# Mutating a minibinder against a MarR family regulator

The target is a DNA-binding MarR family transcriptional regulator from Actinomycetes.

Target sequence: MTEPVRWLDAEQQRTWRAFLWATRRVNEDLDRQLQQDAGMPHAYYMILVRLCEAPERRCTMTELARQTGFSASRLSHAVNRLEALGWVRRRKDPHCGRTTLAAMTEAGYDALVSAAPGHVAQVRRSVFDRLSAEEQRQLLGICRRLLEDGPEETGCPG

Starting binder: ESAEELRRRLERYAEEIRRLPPADGKGQIYVLLALARRALERGDEARARRYLSVAGRQLRQYREERRRQ

Computed backbone of the complex, before any changes:
Amino acid sequence: MTEPVRWLDAEQQRTWRAFLWATRRVNEDLDRQLQQDAGMPHAYYMILVRLCEAPERRCTMTELARQTGFSASRLSHAVNRLEALGWVRRRKDPHCGRTTLAAMTEAGYDALVSAAPGHVAQVRRSVFDRLSAEEQRQLLGICRRLLEDGPEETGCPG
Amino acid sequence: ESAEELRRRLERYAEEIRRLPPADGKGQIYVLLALARRALERGDEARARRYLSVAGRQLRQYREERRRQ
């Protein structure tokens, strides 16, 4: 079954290109700032934040992948590096021997706490200080709509 | 506000945040409390007060947002 392509019009193309470039630049600026100021990639910071928010600063590798949006292999690689730094430790779940937990260490918490002020300042420079309060509300609404499951994703996969 | 009063306020906020359900923004409050604790350990009461002021405001906003859901 083939449906005709609904090509983007000129304004939609400008919006699409601006979206791609803006998200790429924001992500690159965040990563550069963290590497320069804290010696860690943005991916590691994201993992530490999720662990900081988790009960007892630990969660399963499966849940951590879901919360970060990382593939299993990307998360495993990042956690290997975080373990080498002494910031995270893998452990077997005492309540389920087949389950691996990632737990943030005190050194990892200290690294997160030390990195956070500079990173928040960069987030403000890259995004929030450029936008009015109304634009910030609109951005949240737009992002939430883009994160909703599509019709294909909400169907029953067979 | 004395260093002892700041430490008591810090401990109160730490207990309050621990009791709230997990959600986005909880991590920043934990970080603010940790930064306040470091400042108190270094005798920097002014910095500790600033961090605790932000943490207190965010705790109130967090509770109000949850209540309206």

All structures and binding outcomes here are computed predictions, not laboratory measurements.

## V54D

The first mutant carries V54D, which enhances predicted binding. Binder position 54, in helix 3, makes no lasting contact with the target as either valine or aspartate. Elsewhere, binder Val31 loses touch with target Leu112, so the contacts don't explain the gain. V54D joins the parent sequence, the best design so far and the basis for the next mutant.

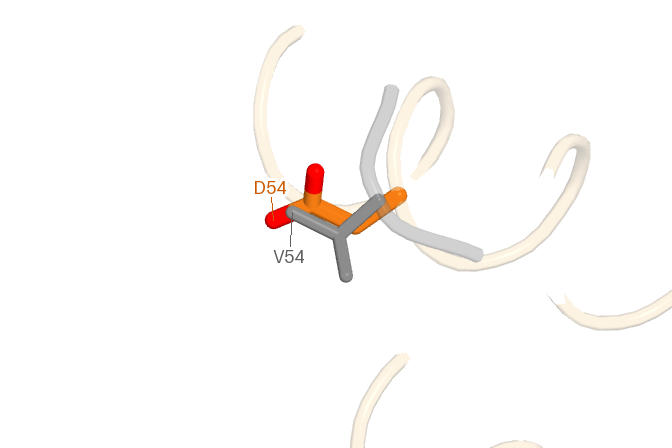
V54D, with the old side chain in gray and the new one in orange; target residues, blue in the close-ups, are too distant to appear here. Dashes in these pictures mark polar contacts in a single prediction; the description keeps to bonds found in a majority of the models.

## D24H + G27K + L35F

With D24H + G27K + L35F, predicted affinity falls sharply. In the parent, binder loop residue Asp24 forms a salt bridge with target Arg50. In helix 2, Gly27 makes a backbone hydrogen bond to target Glu53, and Leu35 rests on target Val113. The mutant cannot be placed reliably. Lost charge pairing or added bulk could be responsible.

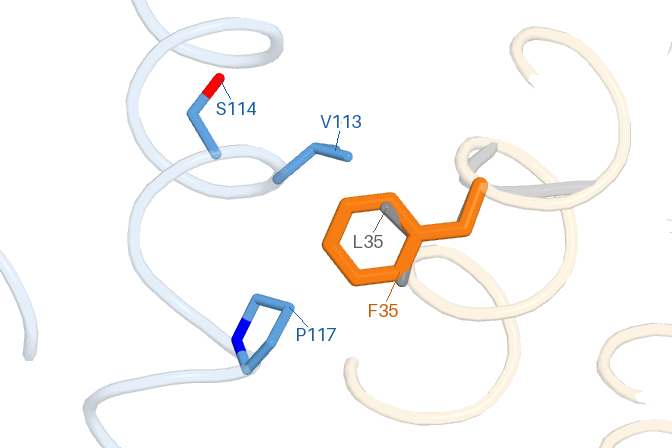
L35F overlaid on the parent's pose, beside target Val113, Ser114 and Pro117.

## V31I

After V31I, predicted binding is on par with the parent's. This helix 2 side chain still lies against target Val113 and Ala116, and with its extra carbon it also reaches target Leu112. The hydrophobic patch seems to accept either branched residue. The parent keeps valine.

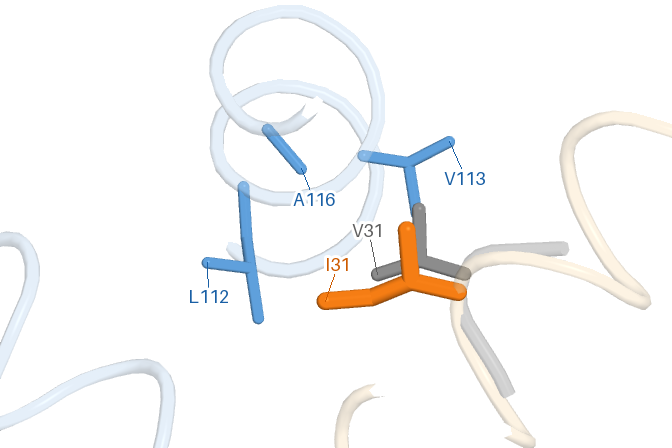
V31I with target Leu112, Val113 and Ala116.

## D24E + Y30D + A34M

D24E + Y30D + A34M makes the binder much weaker in the prediction. Besides lengthening the acid that pairs with target Arg50, it replaces the ring lying on target Cys52 with a charge and enlarges the small residue facing target Tyr109 and Val113. No dependable pose emerges. Burying a carboxylate or crowding helix 2 could each be costly.

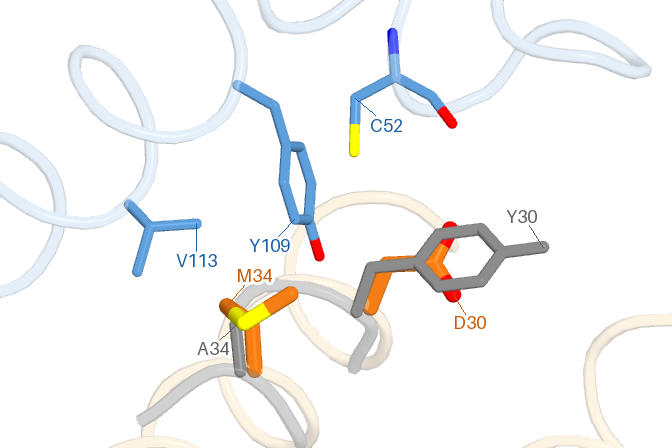
A34M and Y30D with target Cys52, Tyr109 and Val113.

## A23R + D24A + K26P

Next comes A23R + D24A + K26P, and predicted binding is greatly diminished. The parent's Ala23 and Lys26 only graze target Glu53, and the mutant's position on the target is uncertain. Alanine at 24 cannot form the salt bridge to target Arg50, and proline may distort the start of helix 2, but neither effect is isolated.

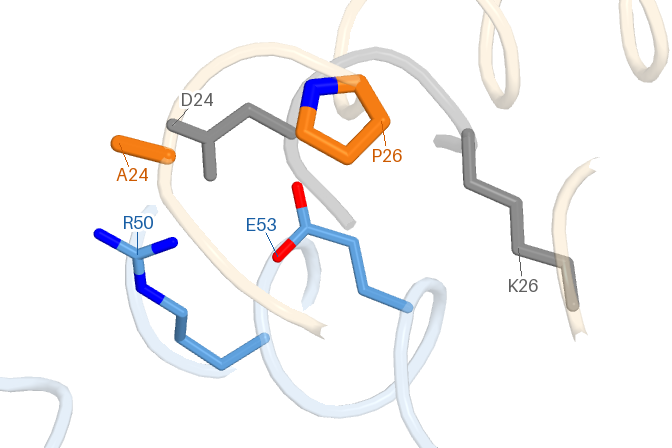
D24A and K26P with target Arg50 and Glu53.

## A23S + D24E + Y30F

As a result of A23S + D24E + Y30F, predicted affinity drops steeply. Yet binder Ser23 still brushes target Glu53, and Glu24 still pairs with target Arg50. Phe30 keeps both the packing against target Cys52 and the backbone hydrogen bond to target Tyr109. The contacts leave the loss unexplained, a reminder that conservative substitutions can still be costly.

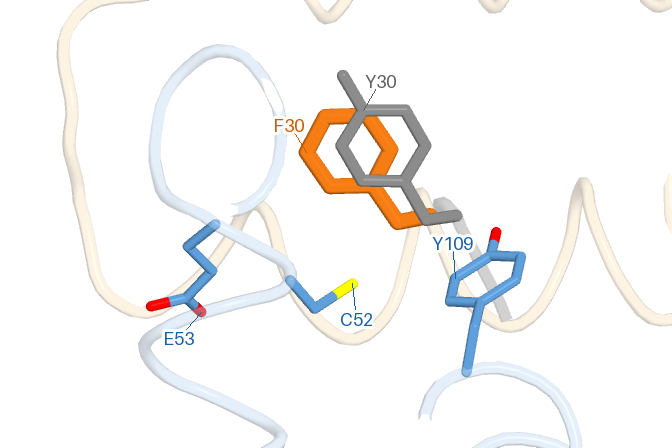
Y30F with target Cys52, Glu53 and Tyr109.

## A23R + K26H + L35F

Predicted binding after A23R + K26H + L35F is far worse than the parent's. Two mutations lie at the fringe of target Glu53, while the third puts a rigid ring where leucine meets target Val113. There is no trustworthy pose to inspect. A23R and L35F have each appeared in another much weaker mutant, but never alone.

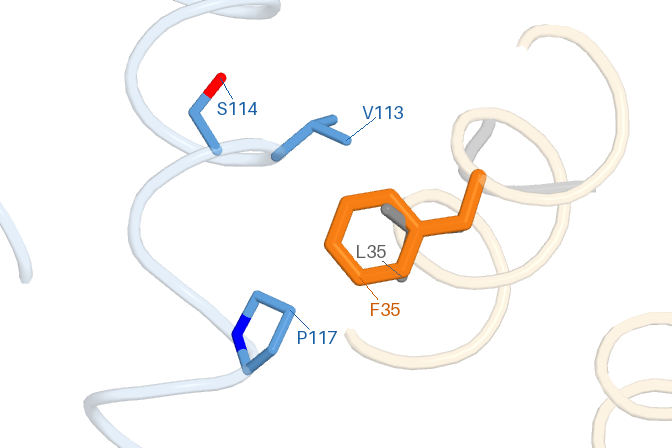
L35F superimposed on the parent's pose, near target Val113, Ser114 and Pro117.

## A34W

A34W is predicted to make the binder bind much less well. The parent's alanine fits against target Tyr109 and Val113, whereas the tryptophan mutant finds no convincing placement. As this is a single mutation, the cause lies at position 34. Helix 2 probably runs too close to the target here to admit a large ring.

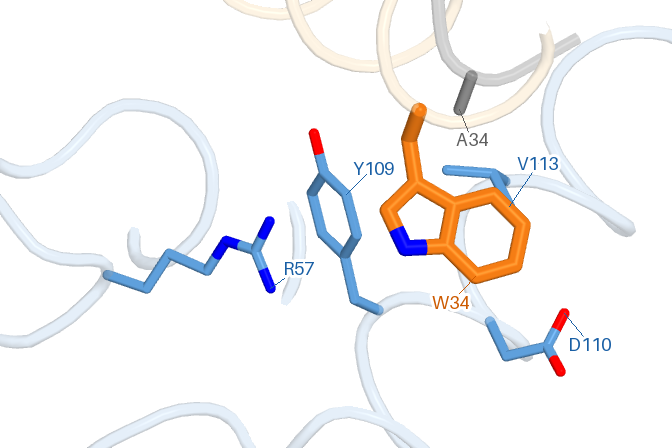
A34W with target Arg57, Tyr109, Asp110 and Val113.

## G27A

This mutant tests G27A, which improves predicted binding. The backbone hydrogen bond to target Glu53 survives, and the new methyl group nestles against target Cys52 and Glu53. It plausibly fills a small gap, and alanine also favors a helix more than glycine does. G27A is carried forward.

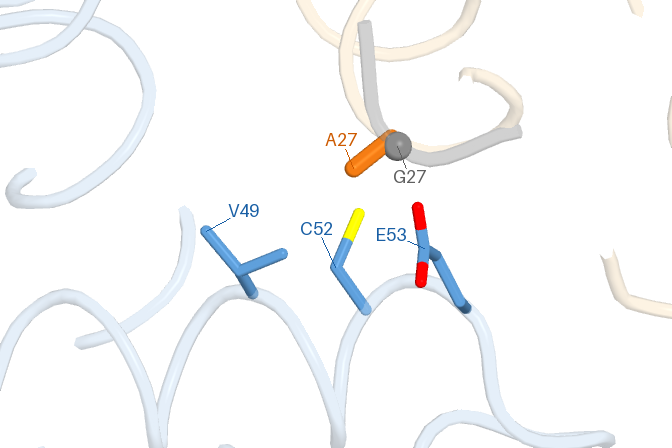
G27A with target Val49, Cys52 and Glu53.

## P22A + V31I + A34G

With P22A + V31I + A34G, predicted affinity increases. In the binder's loop, position 22 gives up its contact with target Pro55 and now skims target Glu53. Ile31 touches target Leu112 and Ala116, where valine touched Val113 and Ala116. Gly34 trades packing against target Tyr109 and Val113 for a backbone hydrogen bond to Tyr109, perhaps through a closer approach. No one mutation can be credited, and all three enter the parent sequence.

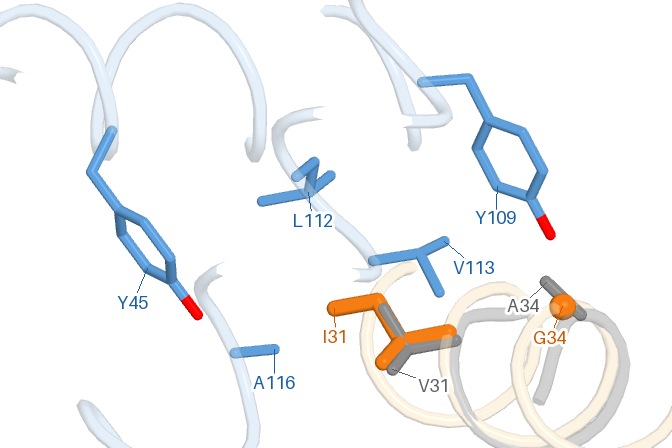
V31I and A34G with target Tyr45, Tyr109, Leu112, Val113 and Ala116.

## A23I

Predicted binding after A23I is worse than the parent's. Like alanine, isoleucine at this loop position hardly reaches target Glu53, so the contacts offer no explanation. A larger hydrophobic side chain may simply be unwelcome where it has nothing to bury against. Ala23 stays.

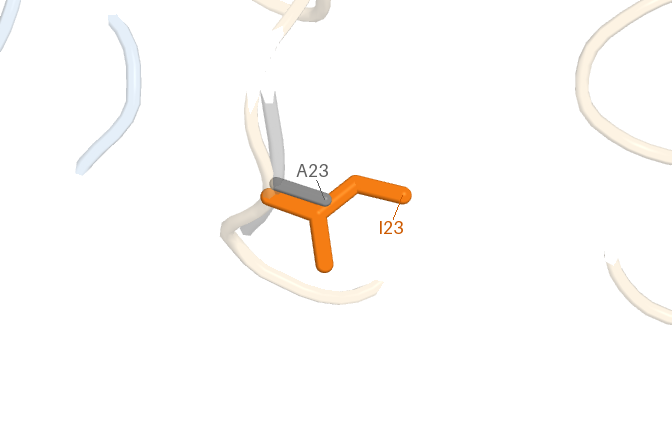
A23I, with no target residue near enough to draw.

## I31V

The reversion I31V makes no real difference to predicted binding. Valine keeps the contacts with target Leu112 and Ala116 and adds target Val113. The two residues again look interchangeable, which suggests that the earlier triple mutant's gain came from P22A, A34G or both. The parent retains Ile31.

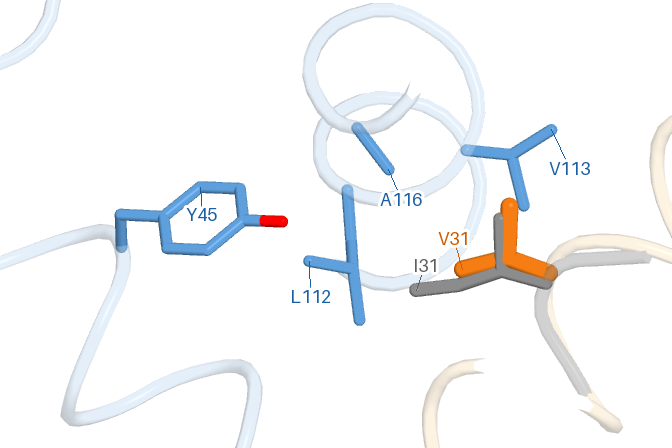
I31V with target Tyr45, Leu112, Val113 and Ala116.

## A22R

Here the mutation is A22R, and it diminishes predicted binding. Where alanine only skims target Glu53, arginine reaches out to form a hydrogen bond with target Gln67. Meanwhile, binder Lys26 loses its packing against target Glu53, and binder Ala27 loses target Val49. The new bond may not repay this loosening at the start of helix 2.

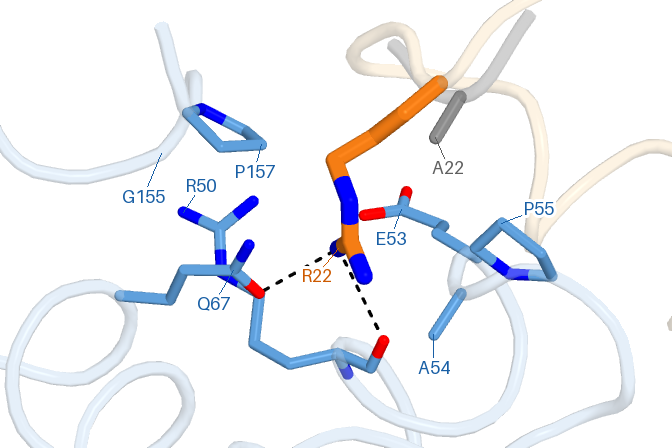
A22R with nearby target residues, including Arg50, Glu53, Pro55 and Gln67.

## G34Y

As a result of G34Y, predicted affinity plunges. Tyrosine replaces glycine's backbone hydrogen bond to target Tyr109 with packing against target Tyr109 and Val113 and a hydrogen bond to target Asp110. Binder Ile31 also gains target Val113.

However, binder Ala27 parts from target Val49, Leu35 leaves target Pro117, and Arg38 loses its hydrogen bond to the backbone of target Asp110. The ring seems to wedge helix 2 out of position, consistent with the tryptophan result.

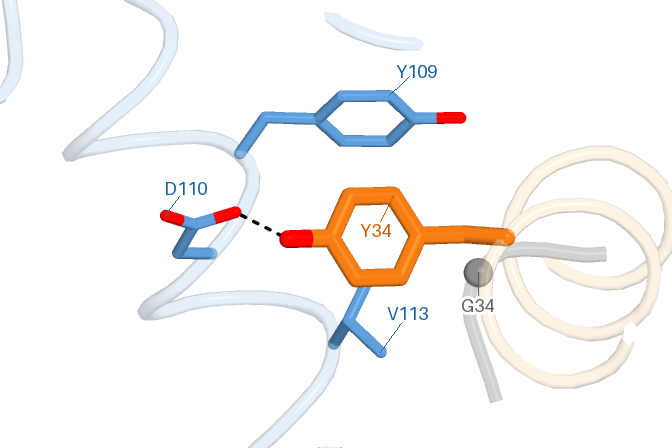
G34Y with target Tyr109, Asp110 and Val113.

## A23L

After A23L, predicted binding falls below the parent's. Leucine makes the same marginal contact with target Glu53 as alanine, so again the contacts give no reason. Isoleucine and leucine both suggest that hydrophobic bulk suits this loop position poorly.

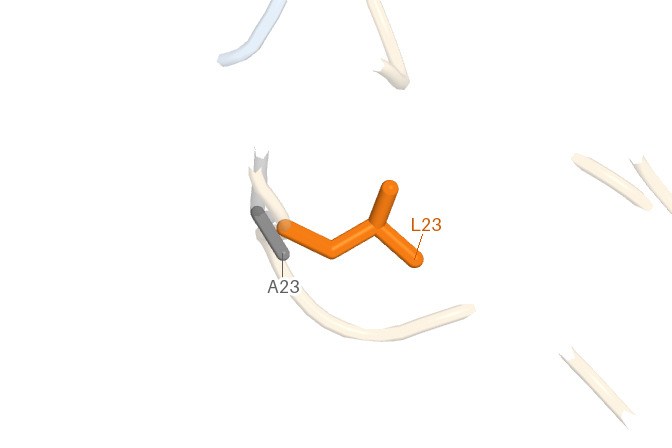
A23L, with no target residue within drawing range.

## A27D + Y30Q + L33I

A27D + Y30Q + L33I leaves the binder far weaker in the prediction. Asp27 still fits against target Val49, Cys52 and Glu53, but loses the backbone hydrogen bond and sets its negative charge beside that of Glu53. Gln30 keeps tyrosine's contacts and adds hydrogen bonds to target Arg57 and the backbone of target Cys52. Position 33 remains at the margin of target Tyr109.

Despite some new packing elsewhere, two salt bridges disappear: binder Asp24 to target Arg50, and binder Arg38 to target Asp110. Repulsion at position 27 is a plausible contributor, though it is not tested alone.

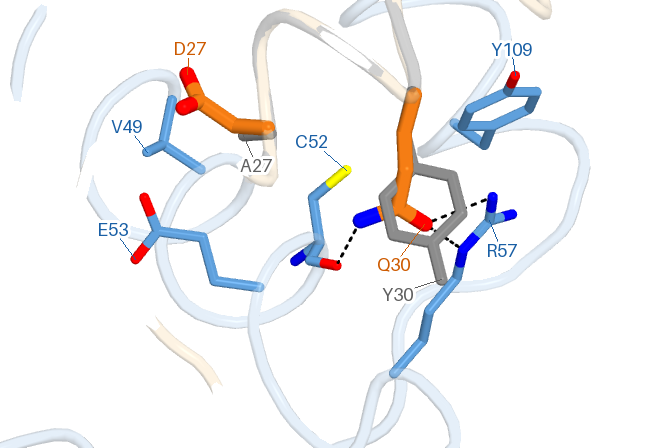
A27D and Y30Q with target Val49, Cys52, Glu53, Arg57 and Tyr109.

## Q28I

The next mutant carries Q28I, and predicted binding is essentially unaffected. This helix 2 glutamine only just reaches target Val120, and isoleucine makes no consistent contact. Binder Ala27 loses target Val49 at no evident cost. Position 28 appears peripheral, and the parent keeps glutamine.

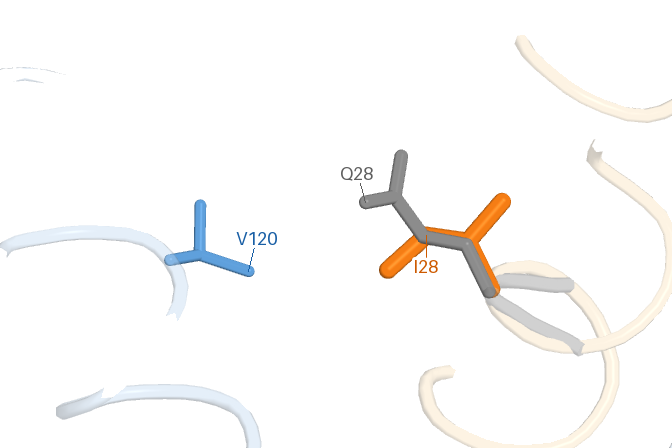
Q28I with target Val120.

## K26I + Y30L + G34A

With K26I + Y30L + G34A, predicted affinity decreases. Ile26 leans on target Glu53 as lysine did, and Leu30 stays against target Cys52. Positions 30 and 34 both lose their backbone hydrogen bonds to target Tyr109, although Ala34 now touches Tyr109 and target Val113. Binder Ala22 gains target Pro55, while Ala27 loses target Val49 and Cys52. Helix 2 may sit less snugly, but the mutations' effects cannot be separated.

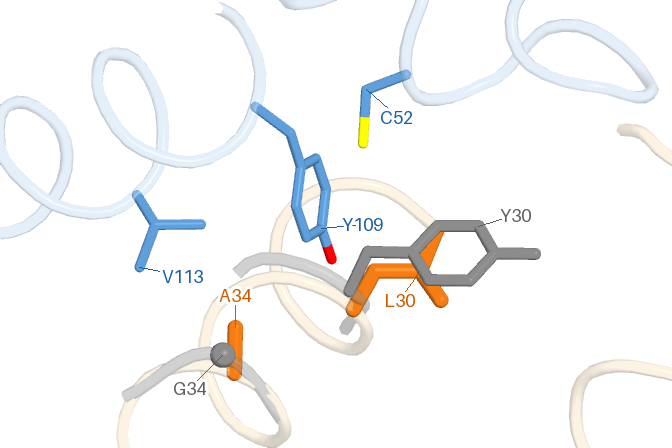
Y30L and G34A with target Cys52, Tyr109 and Val113.

## K26A + A27I + R38G

Predicted binding after K26A + A27I + R38G is weaker than the parent's. Ala26 no longer reaches target Glu53, and Ile27 keeps its packing but loses the backbone hydrogen bond to Glu53. Gly38 gives up everything arginine supplied: a salt bridge and hydrogen bond to target Asp110, a hydrogen bond to target Ser114 and packing against target Val113.

Binder Arg37 steps in, pairing with target Glu106 and Asp110 and lying against target Tyr109, which may cushion the loss. Binder Asp24, however, separates from target Arg50.

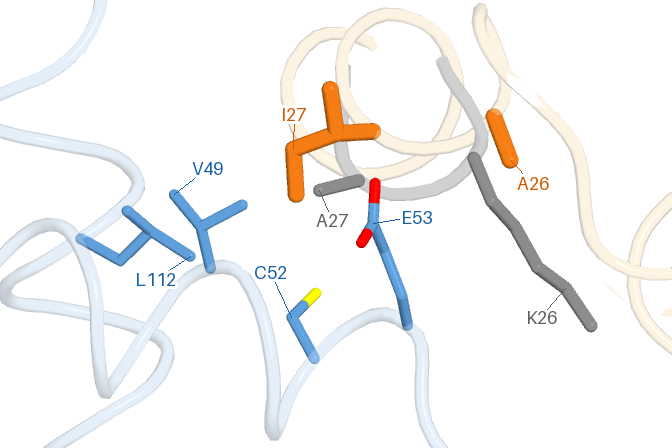
A27I and K26A with target Val49, Cys52, Glu53 and Leu112.

## The resulting design

The best design overall combines P22A + G27A + V31I + A34G + V54D. It is predicted to bind far better than the starting binder, with a confidently modelled interface.

Final binder: ESAEELRRRLERYAEEIRRLPAADGKAQIYILLGLARRALERGDEARARRYLSDAGRQLRQYREERRRQ

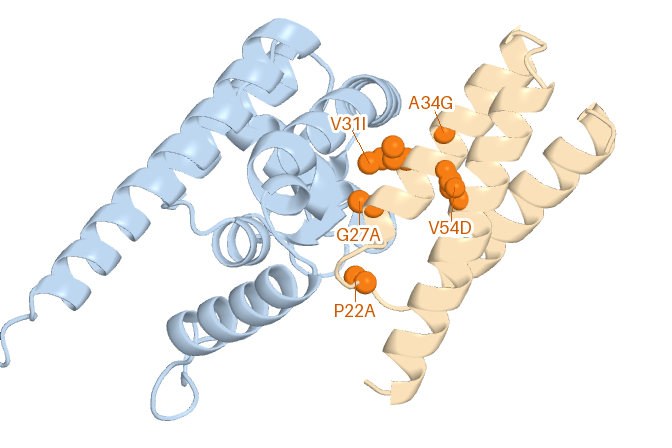
The final complex, with the target in pale blue, the binder in pale orange and side chains that differ from the start as orange spheres.

## What this target wants

The predictions favor a helix that lies close to the target, with small residues at binder positions 27 and 34. Alanine beats glycine at 27, against target Val49, Cys52 and Glu53. At 34, facing target Tyr109, glycine features in the best design and alanine is tolerated.

Hydrophobic side chains supply the packing: binder Tyr30 on target Cys52, isoleucine or valine at 31 on target Leu112 and Ala116, and Leu35 on target Val113 and Pro117. Salt bridges flank this core, from binder Asp24 to target Arg50 and from binder Arg38 to target Asp110. Every mutant that replaces Asp24, Tyr30, Leu35 or Arg38 is predicted to bind worse, though each also carries other mutations.

The predictions argue against large aromatic rings at 34, bulky hydrophobic residues at 23, arginine at 22 and, less certainly, an acid at 27 beside target Glu53. In these models, a new contact seems to be worth little if it unsettles the fit of helix 2.